Mutating an antibody Fv against a bacterial cysteine-rich small domain-containing protein

The target is a bacterial cysteine-rich small domain-containing protein, or possibly one domain of it: MSENYKFVQNTKCEYFPCHKVKNKDKFNCLFCFCPLYMLKDKCGGNFKYKNGIKDCSDCTIPHSENGYDYIMSKMDEVIKKGSERD

The starting heavy and light chains, each numbered sequentially: VH: EVQLVESGGGLVQPGGSLRLSCAASGFTINNYTMHWVRQAPGKGLEWVARINPKRDYERYADSVKGRFTISADTSKNTAYLQMNSLRAEDTAVYYCARLYSHYKDEDDDEAYWGQGTLVTVSS VL: DIQMTQSPSSLSASVGDRVTITCRASQDIKYGLNDDVAWYQQKPGKAPKLLIYWADDLQSGVPSRFSGSGSGTDFTLTISSLQPEDFATYYCQQEFNGLYTFGQGTKVEIK

Predicted structure:
């Protein structure tokens, strides 16, 4: 019945909410450390490279109320990347 | 109070280059996201580019990507738009603007626009 | 680039009329942090003026006859009782992933 697994707020985080938000009740922290990072330029998010390091600090997709659905839609690609053997 | 003044518009040949300036007063541009928005004669508004100088972060519309570069000189409180490989369809009034953003340290809930500067790309 | 469709392209109305303008945002709006739709008014020879931000928040100093609403991908600007100074062109604007897009505009003319 519930979909609690899609959403969590860390309201005790010193930076909460870490972006300007209209409605704090809809601010999602579940994927604050976004798994799509390893998709490099193909994550579909808002990123830049700073000194060769991918910087996603301006990306708000993980924090959106529906961010779970977006991120999970690309998880097969993440799993494929993570399963590549050295 | 808050003012944005564009300059640098003019007539330029196709394939040419032009640099627009946006002098800001009443606020420090390093602390805000600055935009260029253009409007072709008799047409609607088209977003062109944005920069957040503090975050060293720029984005561009697909129509100008690779040809235009937005930049800022925080010591002069001025944003710039370097336009290269100009085409007839780039003909427009170019506005400098401060629009809404998601950054918490940009607490101003208002939008500000300059008066615009005309760029004409014609043989 | 994100897509935004605005309608109608023009309309004629009388002072006192209720006017409704619609925009359809791209599906990306559902993954945005806020309802990142704004409405602007532009008069000839002037820069645009912000009316509404985050779909339904009225900008300071804007008369209360202006209101915004939205559901799913559909967003609406309403002028409850049109005044002589409201004859202008109106634009919606969407933001997603640091990219911005304007609707094509709606010219509101005196009947």
């Amino acid at each position: 019945m519930s979909e609690n697994y899609k959403f969590v707020q860390n309201t005790k985080c010193e930076y909460f909410p870490c972006h300007k938000v209209k409605n704090k009740d809809k601010f999602n922290c579940l994927f604050c450390f976004c798994p799509l990072y390893m998709l490099k330029d193909k994550c579909g998010g808002n990123f830049k490279y700073k000194n060769g390091i991918k910087d996603c600090s301006d990306c708000t997709i993980p924090h959106s109320e529906n961010g779970y659905d977006y991120i999970m839609s690309k998880m097969d690609e993440v799993i494929k990347k993570g399963s590549e053997r050295d | 109070e808050v003012q944005l003044v564009e300059s640098g518009g003019g007539l330029v040949q196709p394939g040419g280059s032009l640099r627009l300036s946006c002098a800001a007063s009443g606020f420090t541009i390093n602390n805000y996201t600055m935009h260029w928005v253009r409007q072709a004669p008799g047409k609607g508004l088209e977003w062109v580019a944005r920069i957040n100088p503090k975050r060293d972060y720029e984005r561009y519309a697909d129509s100008v990507k690779g040809r235009f570069t937005i930049s800022a000189d925080t010591s002069k409180n001025t944003a710039y738009l370097q336009m290269n490989s100009l085409r007839a369809e780039d003909t427009a009034v170019y506005y400098c603007a401060r629009l809404y953003s998601h950054y918490k340290d940009e607490d101003d809930d208002e939008a500000y626009w300059g008066q615009g500067t005309l760029v004409t790309v014609s043989s | 680039d994100i897509q935004m469709t605005q309608s109608p392209s023009s309309l004629s109305a009388s002072v006192g009329d209720r006017v409704t303008i619609t925009c359809r945002a791209s599906q990306d709006i559902k993954y945005g942090l806020n309802d990142d739709v704004a409405w602007y008014q532009q008069k000839p020879g002037k820069a645009p003026k912000l009316l509404i931000y985050w779909a339904d928040d009225l900008q300071s100093g804007v008369p209360s006859r202006f209101s915004g609403s939205g559901s799913g991908t559909d967003f609406t600007l309403t002028i409850s009782s049109l005044q002589p100074e409201d004859f202008a062109t109106y634009y919606c604007q969407q933001e997603f992933n640091g990219l911005y897009t304007f609707g094509q505009g709606t010219k509101v003319e005196i009947k």

Every structure here is predicted, and every effect is computed from the modelled interface rather than measured.

Trial 1. With aspartate in place of light Asn34, predicted binding is unchanged. Both side chains rest against target Val21 and Lys22, while hydrogen bonding shifts from the backbone of target Lys20 and Lys22 to that of Lys22 and Asn23. The exchange appears even, and the starting design remains the incumbent, the best so far.

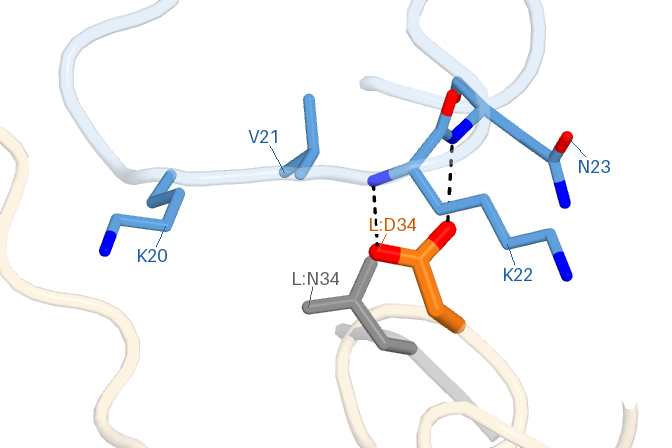
Aspartate (orange) in place of light Asn34 (gray), with target Lys20, Val21, Lys22 and Asn23 in blue. The close-ups each come from a single predicted structure, whose polar contacts are dashed; the discussion ignores those that don't recur across predictions.

Trial 2. Glutamate in place of light Tyr31, serine in place of light Leu33 and leucine in place of light Trp54 sharply reduce predicted binding. No reliable pose emerges. In the incumbent, which stays, light Leu33 nestles among target His19, Val21, Phe27, Thr60 and His63. A small polar serine would probably fill that space poorly, though both lost aromatics also contact the target.

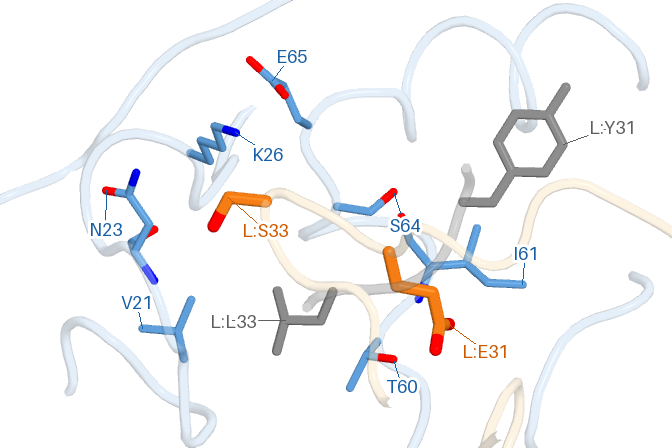
Glutamate in place of light Tyr31 and serine in place of light Leu33, overlaid on the earlier pose near target Val21, Thr60 and Ser64.

Trial 3. Glutamate in place of heavy Asp109, lysine in place of light Gly32 and tyrosine in place of light Asp35 are predicted to be severely damaging, and are dropped. The original residues make little or no target contact and the variant cannot be placed with confidence, so contacts do not explain the loss.

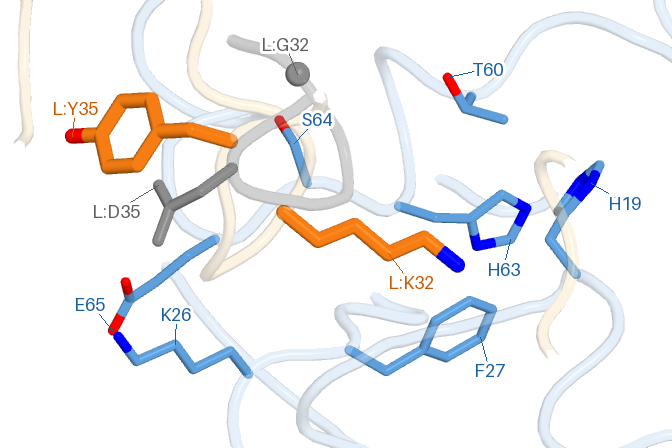
Lysine in place of light Gly32 and tyrosine in place of light Asp35, overlaid on the earlier pose near target Phe27, His63 and Ser64.

Trial 4. With histidine in place of heavy Tyr57 and serine in place of both light Phe96 and light Asn97, predicted affinity decreases. In the incumbent, the tyrosine and asparagine hydrogen-bond to target Asn46, and the phenylalanine covers target Ile61. Smaller side chains may fall short of these partners, but the new pose is uncertain. The incumbent stays.

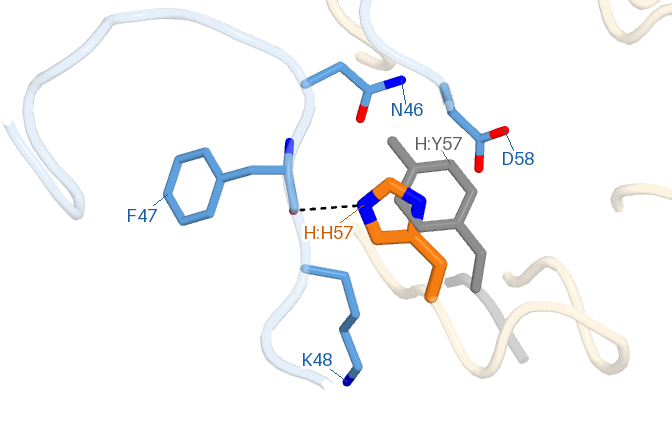
Histidine in place of heavy Tyr57, with target Asn46, Phe47, Lys48 and Asp58.

Trial 5. Serine in place of heavy Asp108 is predicted to be tolerated. The aspartate only grazes target Lys20, whereas serine lies against it and forms a hydrogen bond. Meanwhile, light Trp54 loses contact with target Val21. A new hydrogen bond need not bring a net gain, and the mutation is not kept.

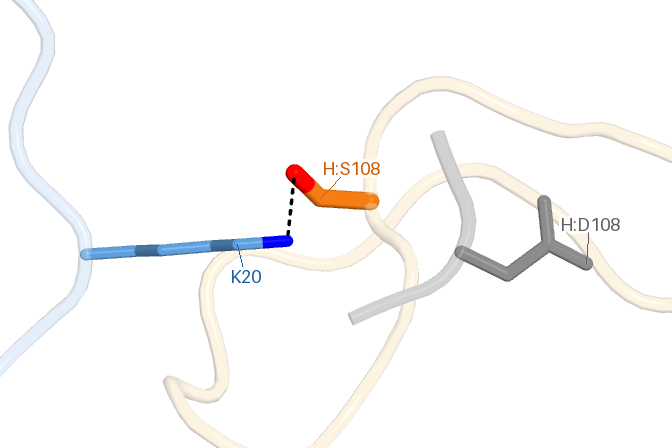
Serine in place of heavy Asp108 beside target Lys20, with the old binder overlaid on the new pose.

Trial 6. Valine goes in place of heavy Tyr57, alanine in place of light Tyr31 and phenylalanine in place of light Asn97. Predicted affinity decreases greatly, with no dependable pose. Phenylalanine's side chain cannot reproduce the asparagine's hydrogen bonds to the backbone of target Gly44 and Asn46, and losing the tyrosine rings may cost packing too. The incumbent holds.

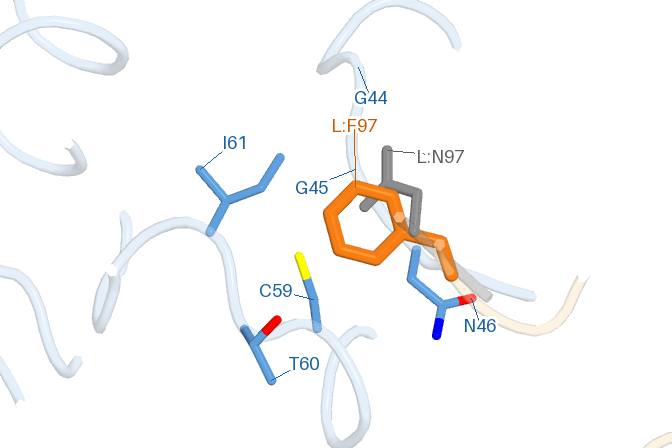
Phenylalanine in place of light Asn97, with target Gly44, Gly45, Asn46 and Ile61.

Trial 7. With tryptophan in place of heavy Tyr103, glutamate in place of light Gly32 and arginine in place of light Trp54, predicted binding is greatly reduced. Light Trp54 lies along target Lys20, Val21 and Lys22, where arginine could be repelled. With three mutations and an unresolved pose, that is only an inference. None is retained.

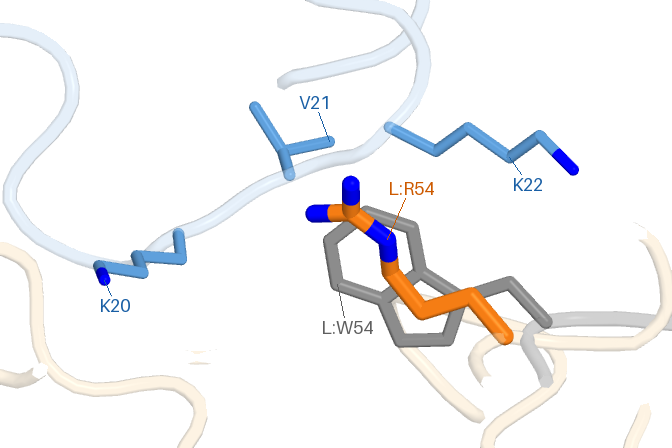
Arginine in place of light Trp54, with target Lys20, Val21 and Lys22.

Trial 8. Proline in place of light Gly32 leaves predicted binding unchanged. Either residue merely brushes target Ser64. Among several shifts that may cancel out, light Asp57 gains a salt bridge to target Lys22 and light Lys30 loses its backbone hydrogen bond to target Asn66. The starting design is still the incumbent.

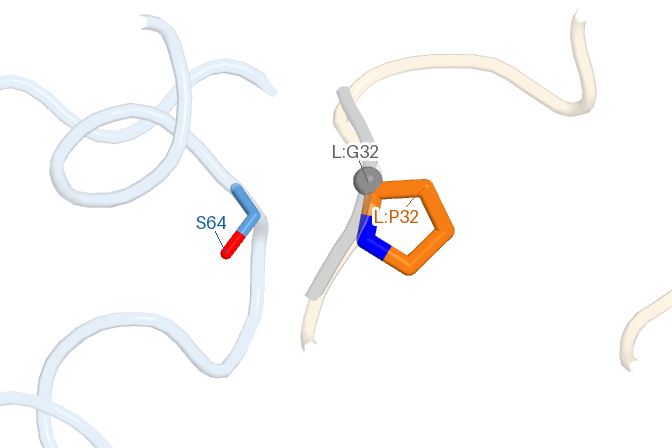
Proline in place of light Gly32, beside target Ser64.

Trial 9. Leucine in place of heavy Tyr57, serine in place of heavy Tyr103 and glycine in place of light Phe96 are predicted to be damaging. The original aromatics contact target Asn46, Lys48, Asp58 and Ile61. Removing all three plausibly sacrifices packing and hydrogen bonds, although the variant's placement is too uncertain to tell. The incumbent stands.

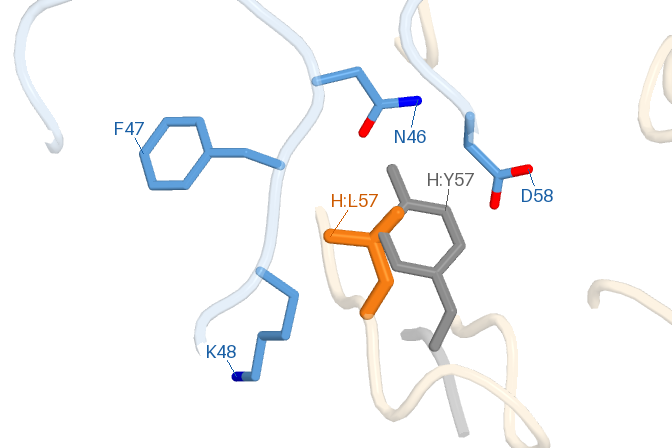
Leucine in place of heavy Tyr57, with target Asn46, Phe47, Lys48 and Asp58.

Trial 10. With arginine in place of heavy Asn52, serine in place of light Gly32 and aspartate in place of light Asn34, predicted affinity increases. Heavy Asn52 has no stable target contact, but the longer, positive arginine forms a salt bridge with target Asp58. Nearby, heavy Arg55 gains hydrogen bonds to target Lys50 and Ser57, and heavy Asp56 pairs with target Lys48. The serine hardly meets the target and the aspartate alone is neutral in trial 1, so arginine is a plausible contributor, though untested alone. This variant becomes the incumbent.

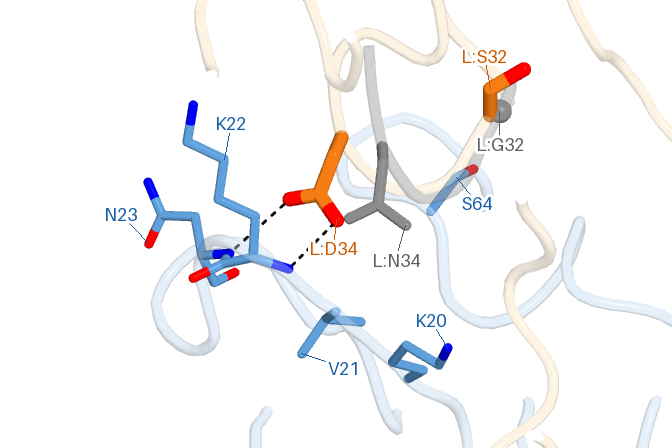
Aspartate in place of light Asn34 and serine in place of light Gly32, with target Lys20 to Asn23 and Ser64.

Trial 11. Valine in place of light Asp34 reduces predicted binding. Aspartate hydrogen-bonds to the backbone of target Lys22 and Asn23, while valine only skims that loop. Since asparagine and aspartate perform alike, the position seems to need hydrogen bonding more than charge. Aspartate stays.

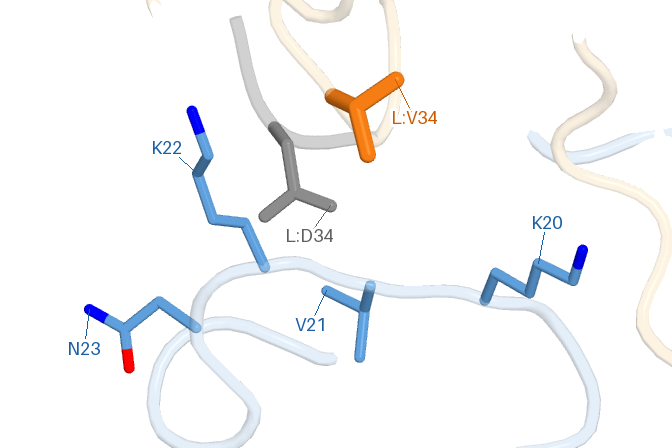
Valine in place of light Asp34, with target Lys20, Val21, Lys22 and Asn23.

Trial 12. Tyrosine in place of heavy Glu58, glutamine in place of light Asp57 and phenylalanine in place of light Asn97 are predicted to be highly damaging. The incumbent's two acids form salt bridges with target Lys48 and Lys22, respectively, which neutral replacements cannot do. The phenylalanine also recurs from trial 6. No trustworthy pose helps divide the blame, and all three are discarded.

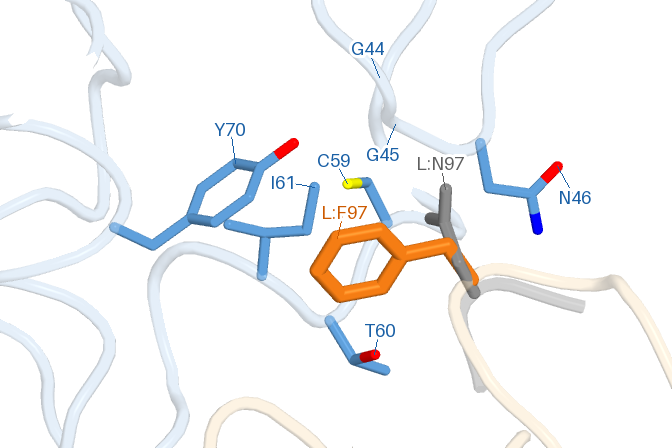
Phenylalanine in place of light Asn97, with target Gly44, Gly45, Asn46, Ile61 and Tyr70.

Trial 13. Methionine in place of heavy Leu99 is predicted to be advantageous, and joins the incumbent. Neither residue has a lasting target contact, and light Trp54 actually loses packing against target Lys20 and Val21. The contacts do not explain the gain, though an indirect effect on loop shape is possible.

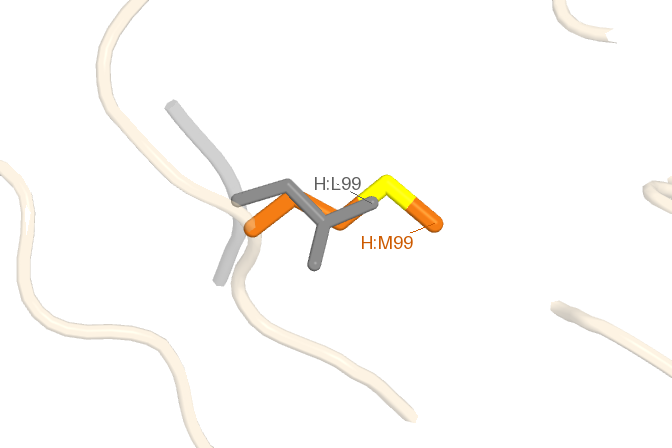
Methionine in place of heavy Leu99, with no target residue near enough to draw.

Trial 14. This trial puts proline in place of heavy Tyr100, serine in place of heavy Tyr103, glycine in place of heavy Ala111 and asparagine in place of light Asp34. Predicted binding is unchanged. Serine gives up the tyrosine's packing against target Asp58, while asparagine resumes its original hydrogen bonds. Packing gained by heavy His102 against target Thr60 and by light Trp54 against target Lys20 may compensate. The incumbent is retained.

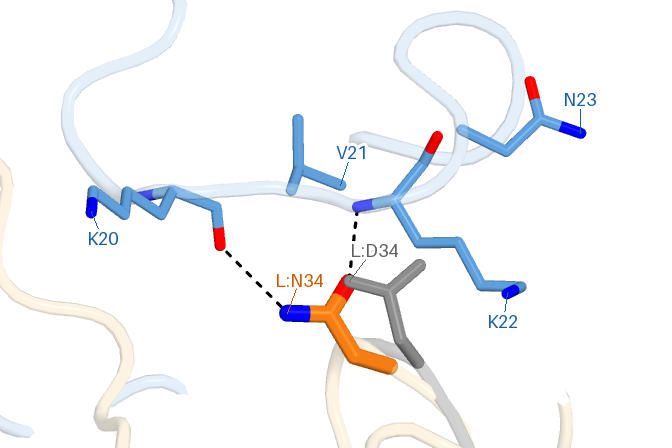
Asparagine in place of light Asp34, with target Lys20, Val21, Lys22 and Asn23.

Trial 15. With histidine in place of heavy Asp56, leucine in place of heavy Tyr57 and alanine in place of light Trp54, predicted affinity decreases. Histidine loses the salt bridge and backbone hydrogen bond to target Lys48. Leucine keeps some packing but lacks the tyrosine's hydrogen bonds to target Asp55, while alanine preserves the backbone bond to target Lys22. Lost polar contacts may explain the decline, and the incumbent stays.

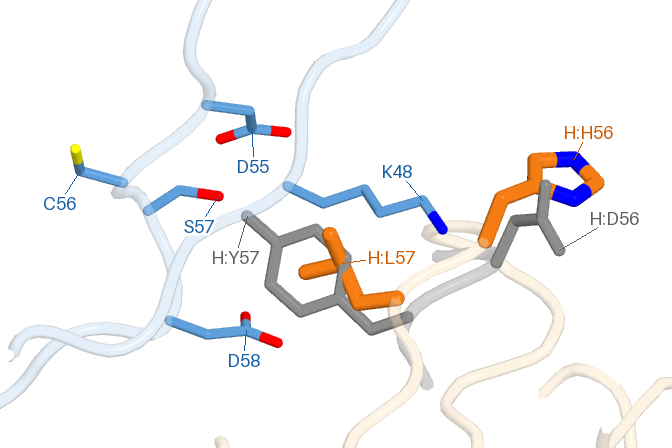
Leucine in place of heavy Tyr57 and histidine in place of heavy Asp56, with target Lys48, Asp55 and Asp58.

Trial 16. Serine in place of heavy Thr28 is predicted to be tolerated. Neither of these similar side chains consistently reaches the target, and no contact changes elsewhere. The mutation is not carried forward.

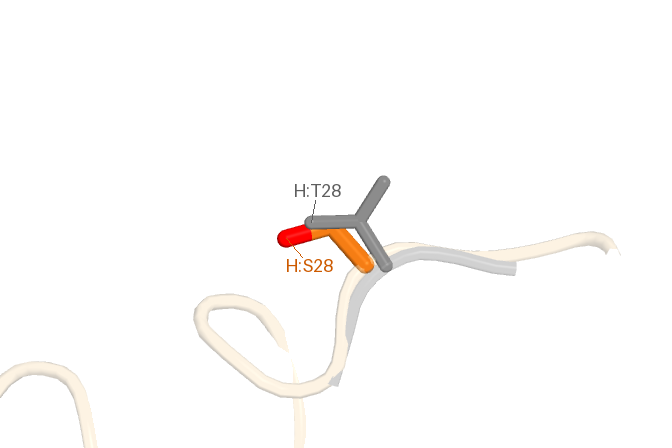
Serine in place of heavy Thr28, with no target residue within drawing range.

Trial 17. With histidine in place of heavy Arg59, proline in place of heavy Tyr100, glycine in place of heavy Ala111 and isoleucine in place of light Lys30, predicted binding is improved. Histidine keeps the hydrogen bond to target Asn46, isoleucine keeps the backbone bond to target Asn66, and the other two make no steady contact. Hydrogen bonds appear from heavy Glu58, heavy Tyr103 and light Asn97 to target Lys48, Asn46 and Gly45, respectively, while heavy Asp56 and Asp109 lose salt bridges. The loops may settle differently, but no single mutation can be credited. All four are kept.

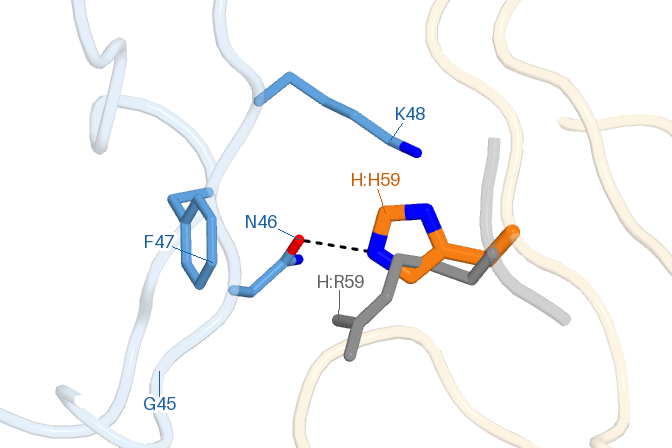
Histidine in place of heavy Arg59, with target Gly45, Asn46, Phe47 and Lys48.

The best design combines the mutations of trials 10, 13 and 17, and its predicted binding is greatly improved over the start, with a confidently modelled interface: VH: EVQLVESGGGLVQPGGSLRLSCAASGFTINNYTMHWVRQAPGKGLEWVARIRPKRDYEHYADSVKGRFTISADTSKNTAYLQMNSLRAEDTAVYYCARMPSHYKDEDDDEGYWGQGTLVTVSS VL: DIQMTQSPSSLSASVGDRVTITCRASQDIIYSLDDDVAWYQQKPGKAPKLLIYWADDLQSGVPSRFSGSGSGTDFTLTISSLQPEDFATYYCQQEFNGLYTFGQGTKVEIK

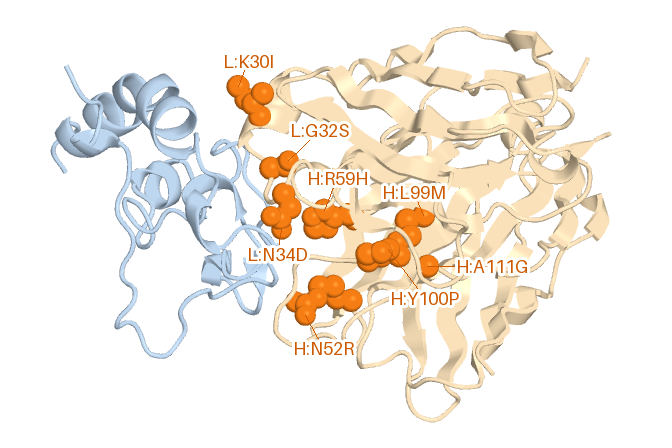
The final complex, with the target pale blue, the binder pale orange and side chains that differ from the start as orange spheres.

The predictions favor a binder that matches the target's charges patch by patch. Heavy Arg52 and Arg55 meet the acidic patch of target Asp55 and Asp58, while light Asp56 and Asp57 pair with target Lys22. Exposed target backbone suits small hydrogen-bonding side chains: aspartate or asparagine at light 34 beside target Lys22, and asparagine at light 97 beside target Gly44 to Asn46. Heavy His102 and Lys104 bond to further backbone between target Tyr15 and Lys20.

Modelled packing comes from hydrophobic and aromatic residues: light Leu33 around target Phe27, light Tyr31 on target Tyr70, light Trp54 along target Lys20 to Lys22, and light Phe96 on target Ile61. Heavy Tyr57 both packs and hydrogen-bonds at target Asp55.

The predictions disfavor valine at light 34. On the weaker evidence of combined mutations, they also disfavor phenylalanine at light 97, added positive charge or lost acids near the target's lysines, and shrinking several packing residues at once. Finally, they prefer methionine to leucine at heavy 99, so positions without direct contact deserve attention too.